Target, the putative dimethylsulfoniopropionate lyase DddL from Cereibacter sphaeroides: MHSLSERVEQLRLNDCPDWLYLLHEFDALYRQGSDGGSRPIRTHRKRVRDSLALIVEANPAVNDRPPEVKPVTAHLGRALDLGERGAVQGMSRALARVAGRLTWEYGYEKVPKALARKYAYCEILGPRGPICAERLILGFVLFAPSTTYPQHSHKDIEESYISVAGAWSENDAAVHAPGSLILNRPGLEHRITTGDLSPCLLAYAWTGSEERLNQPGMKLSSPRKARIEKGI

Starting antibody Fv, with VH and VL each numbered sequentially: VH: EVQLVQSGAEVKKPGESLKISCKASGYSFTSYWINWVRQMPGKGLEWMGRIYPGDSDTNYAGKFKDQVTISADKSISTAYLQWSSLKASDTAMYYCARLYSQWGYFDYWGQGTLVTVSS VL: DIQMTQSPSSLSASVGDRVTITCRASQDIYYYLNWYQQKPGKAPKLLIYDASRLETGVPSRFSGSGSGTDFTFTISSLQPEDIATYYCQQYDNRPYTFGQGTKVEIK

Predicted starting complex, target first:
Amino acid sequence: MHSLSERVEQLRLNDCPDWLYLLHEFDALYRQGSDGGSRPIRTHRKRVRDSLALIVEANPAVNDRPPEVKPVTAHLGRALDLGERGAVQGMSRALARVAGRLTWEYGYEKVPKALARKYAYCEILGPRGPICAERLILGFVLFAPSTTYPQHSHKDIEESYISVAGAWSENDAAVHAPGSLILNRPGLEHRITTGDLSPCLLAYAWTGSEERLNQPGMKLSSPRKARIEKGI
Amino acid sequence: EVQLVQSGAEVKKPGESLKISCKASGYSFTSYWINWVRQMPGKGLEWMGRIYPGDSDTNYAGKFKDQVTISADKSISTAYLQWSSLKASDTAMYYCARLYSQWGYFDYWGQGTLVTVSS
Amino acid sequence: DIQMTQSPSSLSASVGDRVTITCRASQDIYYYLNWYQQKPGKAPKLLIYDASRLETGVPSRFSGSGSGTDFTFTISSLQPEDIATYYCQQYDNRPYTFGQGTKVEIK
Repeated sequence: MHSLSERVEQLRLNDCPDWLYLLHEFDALYRQGSDGGSRPIRTHRKRVRDSLALIVEANPAVNDRPPEVKPVTAHLGRALDLGERGAVQGMSRALARVAGRLTWEYGYEKVPKALARKYAYCEILGPRGPICAERLILGFVLFAPSTTYPQHSHKDIEESYISVAGAWSENDAAVHAPGSLILNRPGLEHRITTGDLSPCLLAYAWTGSEERLNQPGMKLSSPRKARIEKGI
Repeated sequence: EVQLVQSGAEVKKPGESLKISCKASGYSFTSYWINWVRQMPGKGLEWMGRIYPGDSDTNYAGKFKDQVTISADKSISTAYLQWSSLKASDTAMYYCARLYSQWGYFDYWGQGTLVTVSS
Repeated sequence: DIQMTQSPSSLSASVGDRVTITCRASQDIYYYLNWYQQKPGKAPKLLIYDASRLETGVPSRFSGSGSGTDFTFTISSLQPEDIATYYCQQYDNRPYTFGQGTKVEIK
């Protein structure tokens, strides 16, 4: 006798309390933690929250992806421990509930050896799932200690990072605390540098045209950007 | 202080070529999309297409694809709209407009270039 | 292509009146809708972006609301300088499309 759970039925967000809880923490993260800021930052925060609210209300499909690990994911447990003791502990707790289900990946086909050991990202919500959406991408990037990661501006999207755990800086400027938001704007060169002692976990969001967000091969970085990367 | 200054009005005959310009100042020209918008006499606004001057990436609305060419010269911060062979139906006001970020809204507009095509 | 239908195509109202313009998208565009004002002989000017956000320097008598397919633009108390044509514009998908416009006049 087969259980009804083995039938081909589309799993939906309302059937997935741990995913729904994680999205609630994304909403909270974009509401608080890095209040104020410039008009572009406030506009971006509202776009993320408004898109997320519309997506959640629609009860979207959930398509689990096979779990995948990368060398950097050995740091995930430590990053979550650090985040639970910090300003954004709710996010760390919510992510921990689904940590074994995450699909960690790289931003391009050929990954430089130095970078392959030091970073990966996972998509939580977006065109590639597990939570299906066409007009918003949410996920996490995990960095090893002492990582330098160049950013590339993206046409047709706005991208933000919020620290969940660990210390990082942009363009060798001041260190960002957990909850701080950085908007990756056109025309600005961005370089993320992580501290020497701890891993760094960032939440990210992309808002942009549906066309661009659904485009095959759209990734957080490109092979050309990786070539100019210099580790410290 | 963002400005988009367009070239002056044009009076042309059918079959002639034309290239009109939009000179940008007050911001990083290569980091924002420039859009072209047509307004036929007494009619509404139509998006024609856009260019990203940093890498010359272009997109066209289907009805304007292969009818016009959008280009940019980043050395002089200028975008262009060009016809190889004008038609009487090309008589319109043409605006350039900057896209606020990589997507969203047109925050700055040029003053417009009136193109009149008549025999 | 996403069609944007404005209503009414024109209206006439007195100074101080509340004016309402609607815009309907042919498909769900979330909140990806802007409102522009165009005065005779001038380029369009952005008033409202993302359905409800007021552009810098725009008077608070202007407002917008809606999501999905149905959007509303409101002038709470019409002023003489508000004589113009108003356009909605979606940016959910290319080609970006405008409504046909609503001409606002003073009685």

All structures and binding effects here are computed rather than measured, so they may be mistaken.

Problem: VH Q102 lies against target H154–I157 and P186, and VL Y30 against target L54, I55 and R135. VL I29 grazes target R135, and VL N93 target E210 and E211. What do VH Q102->N and VL I29->W, Y30->D and N93->R do together?

Solution: The mutant greatly underperforms in silico, so the start remains the running best. No reliable pose emerges to explain why.

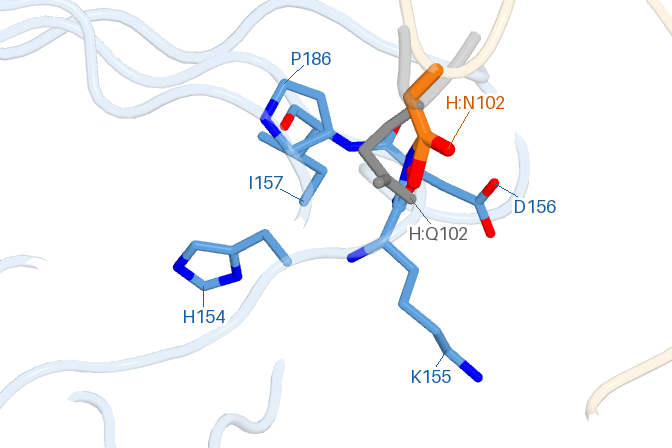
VH Q102->N near target H154–I157 and P186, with the old side chain gray, the new orange and target residues blue. Throughout, dashed lines are the polar contacts of just the one model drawn; the text follows the consensus of the predictions, so the two can differ.

Problem: VH S101 hydrogen-bonds to target E158, and VH G104 skims target R47. VL Y30 covers target L54, I55 and R135, VL R53 meets target K46, and VL Y96 lacks steady contact. How do VH S101->D and G104->S fare with VL Y30->W, R53->N and Y96->W?

Solution: The modelled interaction gets stronger, making this the running best. Target R47 gains a salt bridge from VH D101 and a hydrogen bond from VH S104, while VL W30 adds target S51 to its patch. Charge pairing and broader packing may both contribute, but no substitution is isolated.

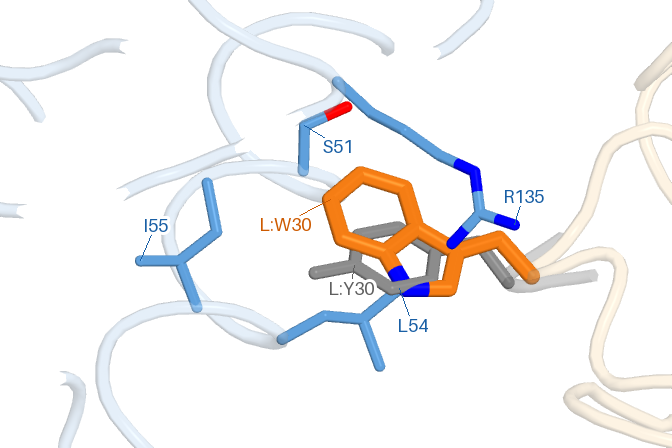
VL Y30->W beside target S51, L54, I55 and R135.

Problem: VL T56 brushes target R39. What follows from VL T56->E?

Solution: Predicted binding holds level, and the substitution is dropped. The glutamate forms a salt bridge with target R39, perhaps only repaying the cost of shedding water.

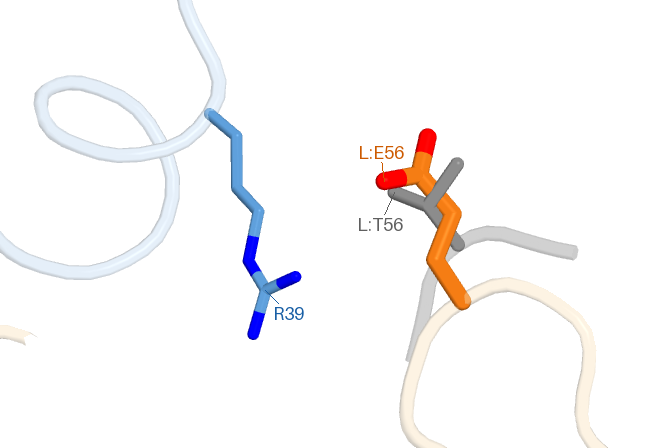
VL T56->E beside target R39.

Problem: VH Q102 rests against target K155, D156, I157 and P186. How does VH Q102->S compare?

Solution: It is expected to hurt and is not kept. Serine hydrogen-bonds to the target D156 backbone but loses target K155 and I157, packing that seems to matter in this version of the loop.

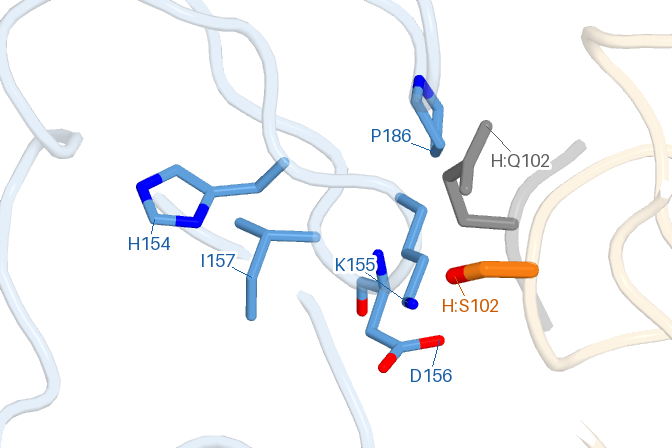
VH Q102->S near target H154–I157 and P186.

Problem: VH Q102 has those same contacts, and VH S104 hydrogen-bonds to target R47. What about VH Q102->N with S104->N?

Solution: The calculation disfavors the pair, which is discarded. VH N102 hydrogen-bonds to the target K155 backbone but packs only against target P186, while VH N104 touches target R47 without a hydrogen bond. Either loss could be responsible.

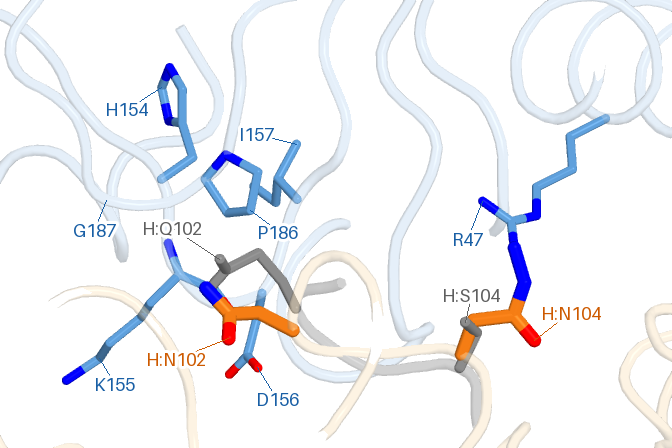
VH Q102->N and S104->N near target R47, H154–I157 and P186.

Problem: The backbone of VH Y100 hydrogen-bonds to target R185. What does VH Y100->W do?

Solution: The calculation has no clear preference, so tyrosine stays. Tryptophan retains the backbone bond and reaches target P40 and T43, apparently too little gain by itself.

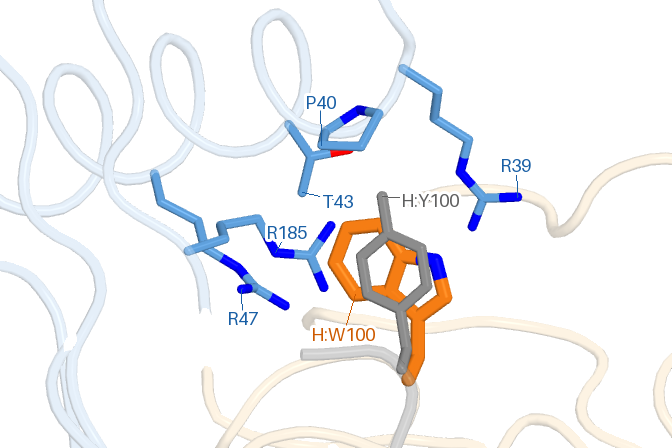
VH Y100->W near target P40, T43 and R185.

Problem: VH R98 has no steady contact, VH Y100 bonds to target R185, and VH Q102 lines target K155–I157 and P186. What happens when VH R98->K, Y100->W and Q102->S are combined?

Solution: This mutant outperforms the running best in silico and replaces it. VH W100 lies against target R39, P40 and T43, VH S102 makes only light contact, and VH K98 makes no lasting contact. Alone, the tryptophan is neutral and the serine unfavorable, so the loop positions may cooperate, or the lysine may act indirectly.

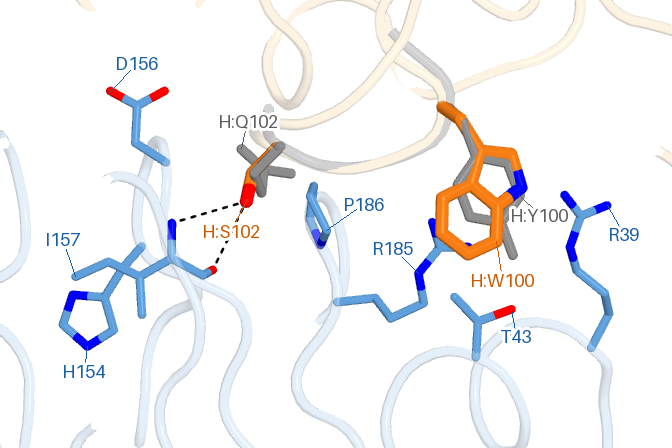
VH Q102->S and Y100->W near target R39, T43, D156 and P186.

Problem: VH S28 has no steady partner, and VH S31 touches target P186. How do VH S28->Q and S31->V fare?

Solution: Modelled binding is about the same, and neither is retained. Valine covers target P186 and G187, and glutamine skims the latter. Losses elsewhere, including the hydrogen bond from VH W33 to target D156, may offset this.

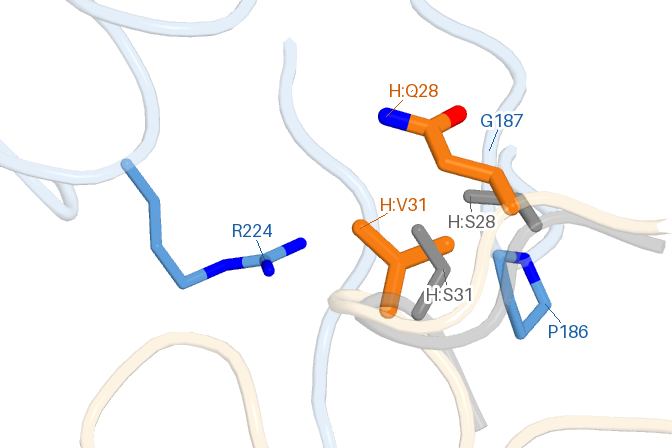
VH S31->V and S28->Q near target P186, G187 and R224.

Problem: VH Y52 touches target K155, and VL N93 grazes target E211. VL Y31 lies along target R47, D50, S51 and L54, hydrogen-bonding to that helix. What comes of VH Y52->H with VL Y31->L and N93->R?

Solution: The mutant ties in silico and is set aside. Histidine keeps target K155, arginine makes only faint contact, and leucine holds just target D50 and L54. New VH hydrogen bonds to the target backbone may compensate.

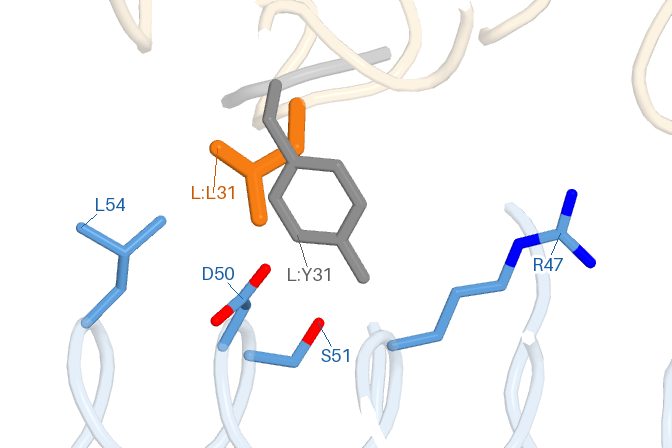
VL Y31->L beside target R47, D50, S51 and L54.

Problem: VH N59 lacks steady contact, and VL S52 brushes target K46. What do VH N59->D and VL S52->D do?

Solution: No clear effect is predicted, so the running best stands. VL D52 forms a salt bridge with target K46, while VH D59 finds no target partner. The contacts do not explain the tie.

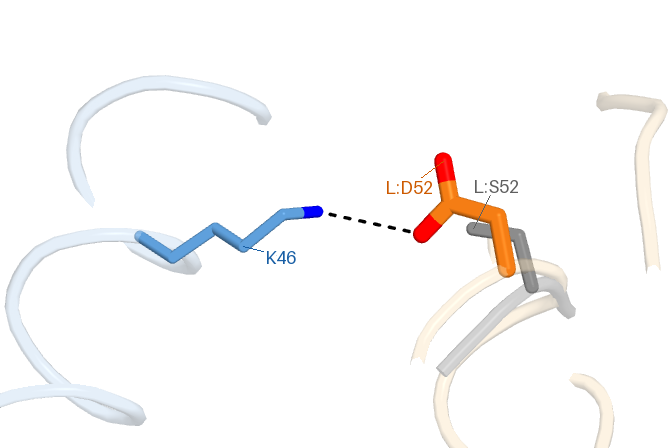
VL S52->D beside target K46.

Problem: VH K98 has no steady partner, VH W100 contacts target R39, P40, T43 and R185, and VH S102 skims target H154–I157 and P186. How do VH K98->R, W100->Y and S102->D compare?

Solution: They are predicted to diminish binding sharply and are rejected. Tyrosine merely grazes target P40. Aspartate hydrogen-bonds to the target D156 backbone, but VH W33 loses its bond to that residue. Lost aromatic packing and repulsion between acids are plausible causes.

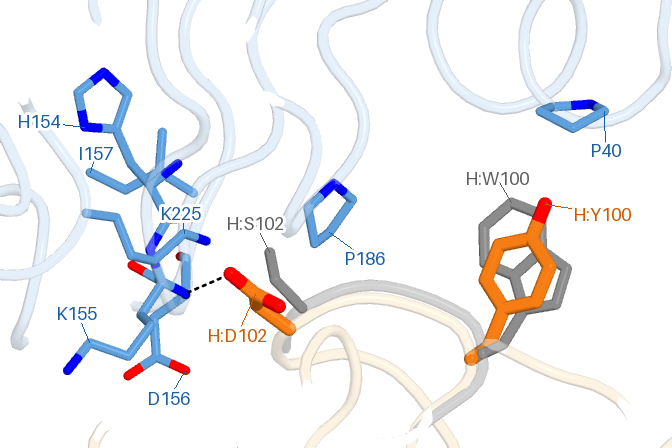
VH S102->D and W100->Y near target P40, H154–I157 and P186.

Problem: VH Y105 hydrogen-bonds to target R39, VH Y108 lacks steady contact, and VL N53 touches target K46. What follows from VH Y105->H and Y108->S with VL N53->Y?

Solution: Slightly favored by the calculation, this becomes the running best. VH H105 brushes target R47, and VL Y53 target R42 and T43. The benefit may be indirect, since VL Y49 gains a hydrogen bond to target R39 and VH W33 settles against target D156.

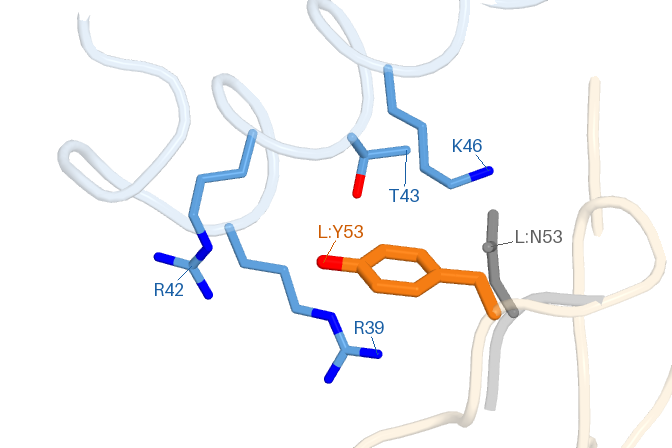
VL N53->Y near target R39, R42, T43 and K46.

Problem: VH S102 now hydrogen-bonds to the backbone of target H154 and I157 and touches target D156. What does VH S102->A do?

Solution: The modelled interaction is essentially unchanged, so serine stays. Alanine fits against target D156, I157 and P186, suggesting that packing can stand in for the hydroxyl's bonds.

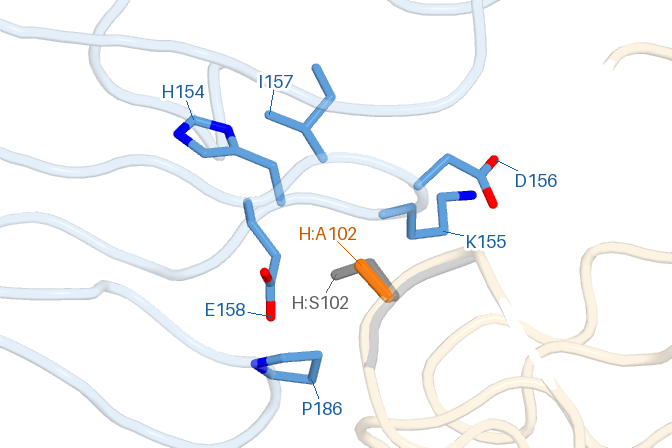
VH S102->A near target H154–E158 and P186.

Problem: VH S102 bonds to the target backbone as before, and VL D92 forms a salt bridge with target R135, near target E210. What about VH S102->A with VL D92->N?

Solution: The modelled interaction gets weaker, and the pair is dropped. Alanine touches target D156 and I157, while asparagine offers target R135 only a hydrogen bond. Because alanine alone is neutral, the lost salt bridge is the likelier cause.

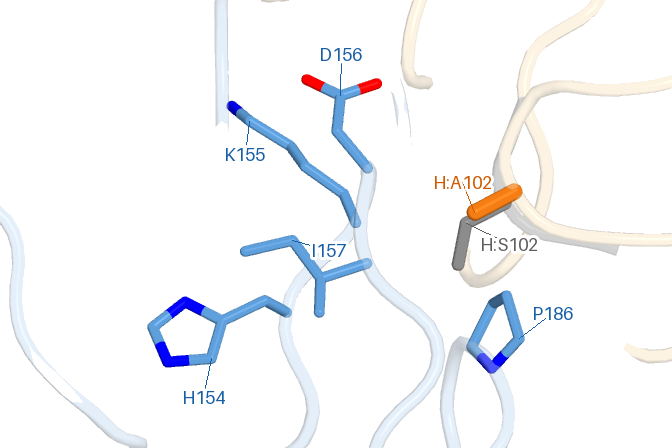
VH S102->A near target H154–I157 and P186.

Problem: VL W30 covers target S51, L54, I55 and R135, and the VL L54 backbone hydrogen-bonds to target R39. How do VL W30->Y and L54->W fare?

Solution: They are expected neither to help nor to hurt, and are not kept. VL W54 only grazes target R39, but VL Y30 covers the same patch as tryptophan, suggesting that either ring suits it.

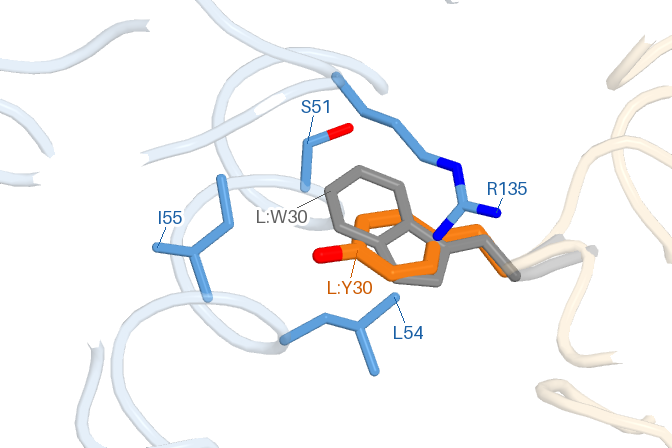
VL W30->Y beside target S51, L54, I55 and R135.

Problem: VL Y53 lightly contacts target R42 and T43. What does VL Y53->N do?

Solution: Predicted binding hardly moves, and tyrosine remains. Asparagine returns to target K46. The earlier slight gain therefore probably owes more to the substitutions at VH 105 and 108.

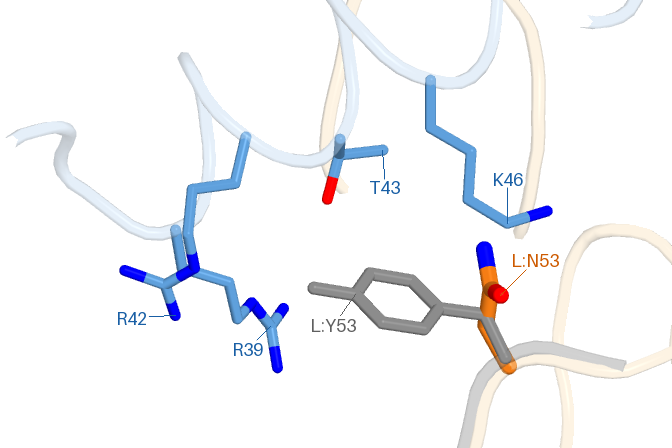
VL Y53->N near target R39, R42, T43 and K46.

Problem: VH S102 bonds to the backbone of target H154 and I157, and VL S52 skims target K46. What happens with VH S102->A plus VL S52->D?

Solution: The pair is predicted to boost binding and becomes the running best. Alanine nestles against target D156, I157 and P186, and its backbone hydrogen-bonds to target E158. Aspartate forms a salt bridge with target K46. Each has appeared in a neutral mutant, so the gain may depend on their combination or surroundings.

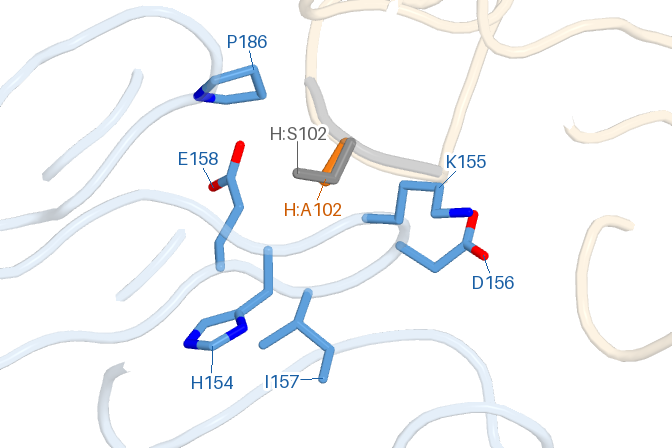
VH S102->A near target H154–E158 and P186.

This mutant is the overall best and far outperforms the start in silico: VH: EVQLVQSGAEVKKPGESLKISCKASGYSFTSYWINWVRQMPGKGLEWMGRIYPGDSDTNYAGKFKDQVTISADKSISTAYLQWSSLKASDTAMYYCAKLWDAWSHFDSWGQGTLVTVSS VL: DIQMTQSPSSLSASVGDRVTITCRASQDIWYYLNWYQQKPGKAPKLLIYDADYLETGVPSRFSGSGSGTDFTFTISSLQPEDIATYYCQQYDNRPWTFGQGTKVEIK

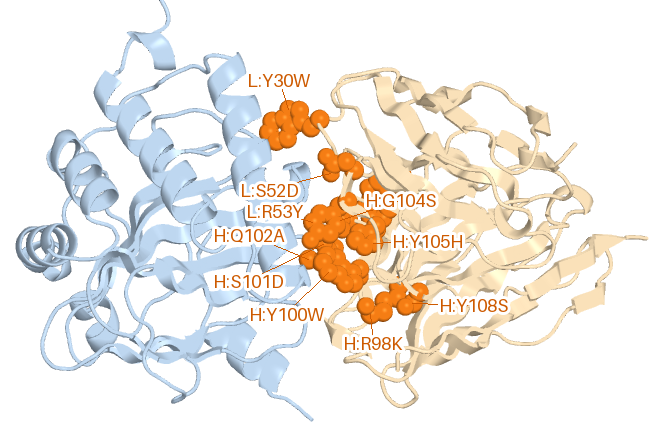
The final complex, with the target pale blue, the binder pale orange and side chains that differ from the start as orange spheres.

The predictions favor acidic side chains facing the target's basic ones: VH D101 and VL D50 at target R47, VL D52 at target K46, VL E55 at target R39, VH D55 and D57 at target K155, and VL D92 at target R135. Conversely, VH R50 and VL R94 pair with target D156 and E211, respectively. An extra salt bridge does not always add predicted strength.

Aromatic rings supply much of the favored packing, with VH W100 and VL W30 and Y31 on the target's helices, VH W33 on target K155 and D156, and VH W103 on target T207–S209. At VH 102, small serine or alanine is favored alongside VH K98 and W100, whereas glutamine beats serine without them.

The calculations argue against neutralizing VL D92. More tentatively, because these substitutions come in groups, they discourage aspartate at VL 30 or VH 102 and asparagine at VH 102 or 104.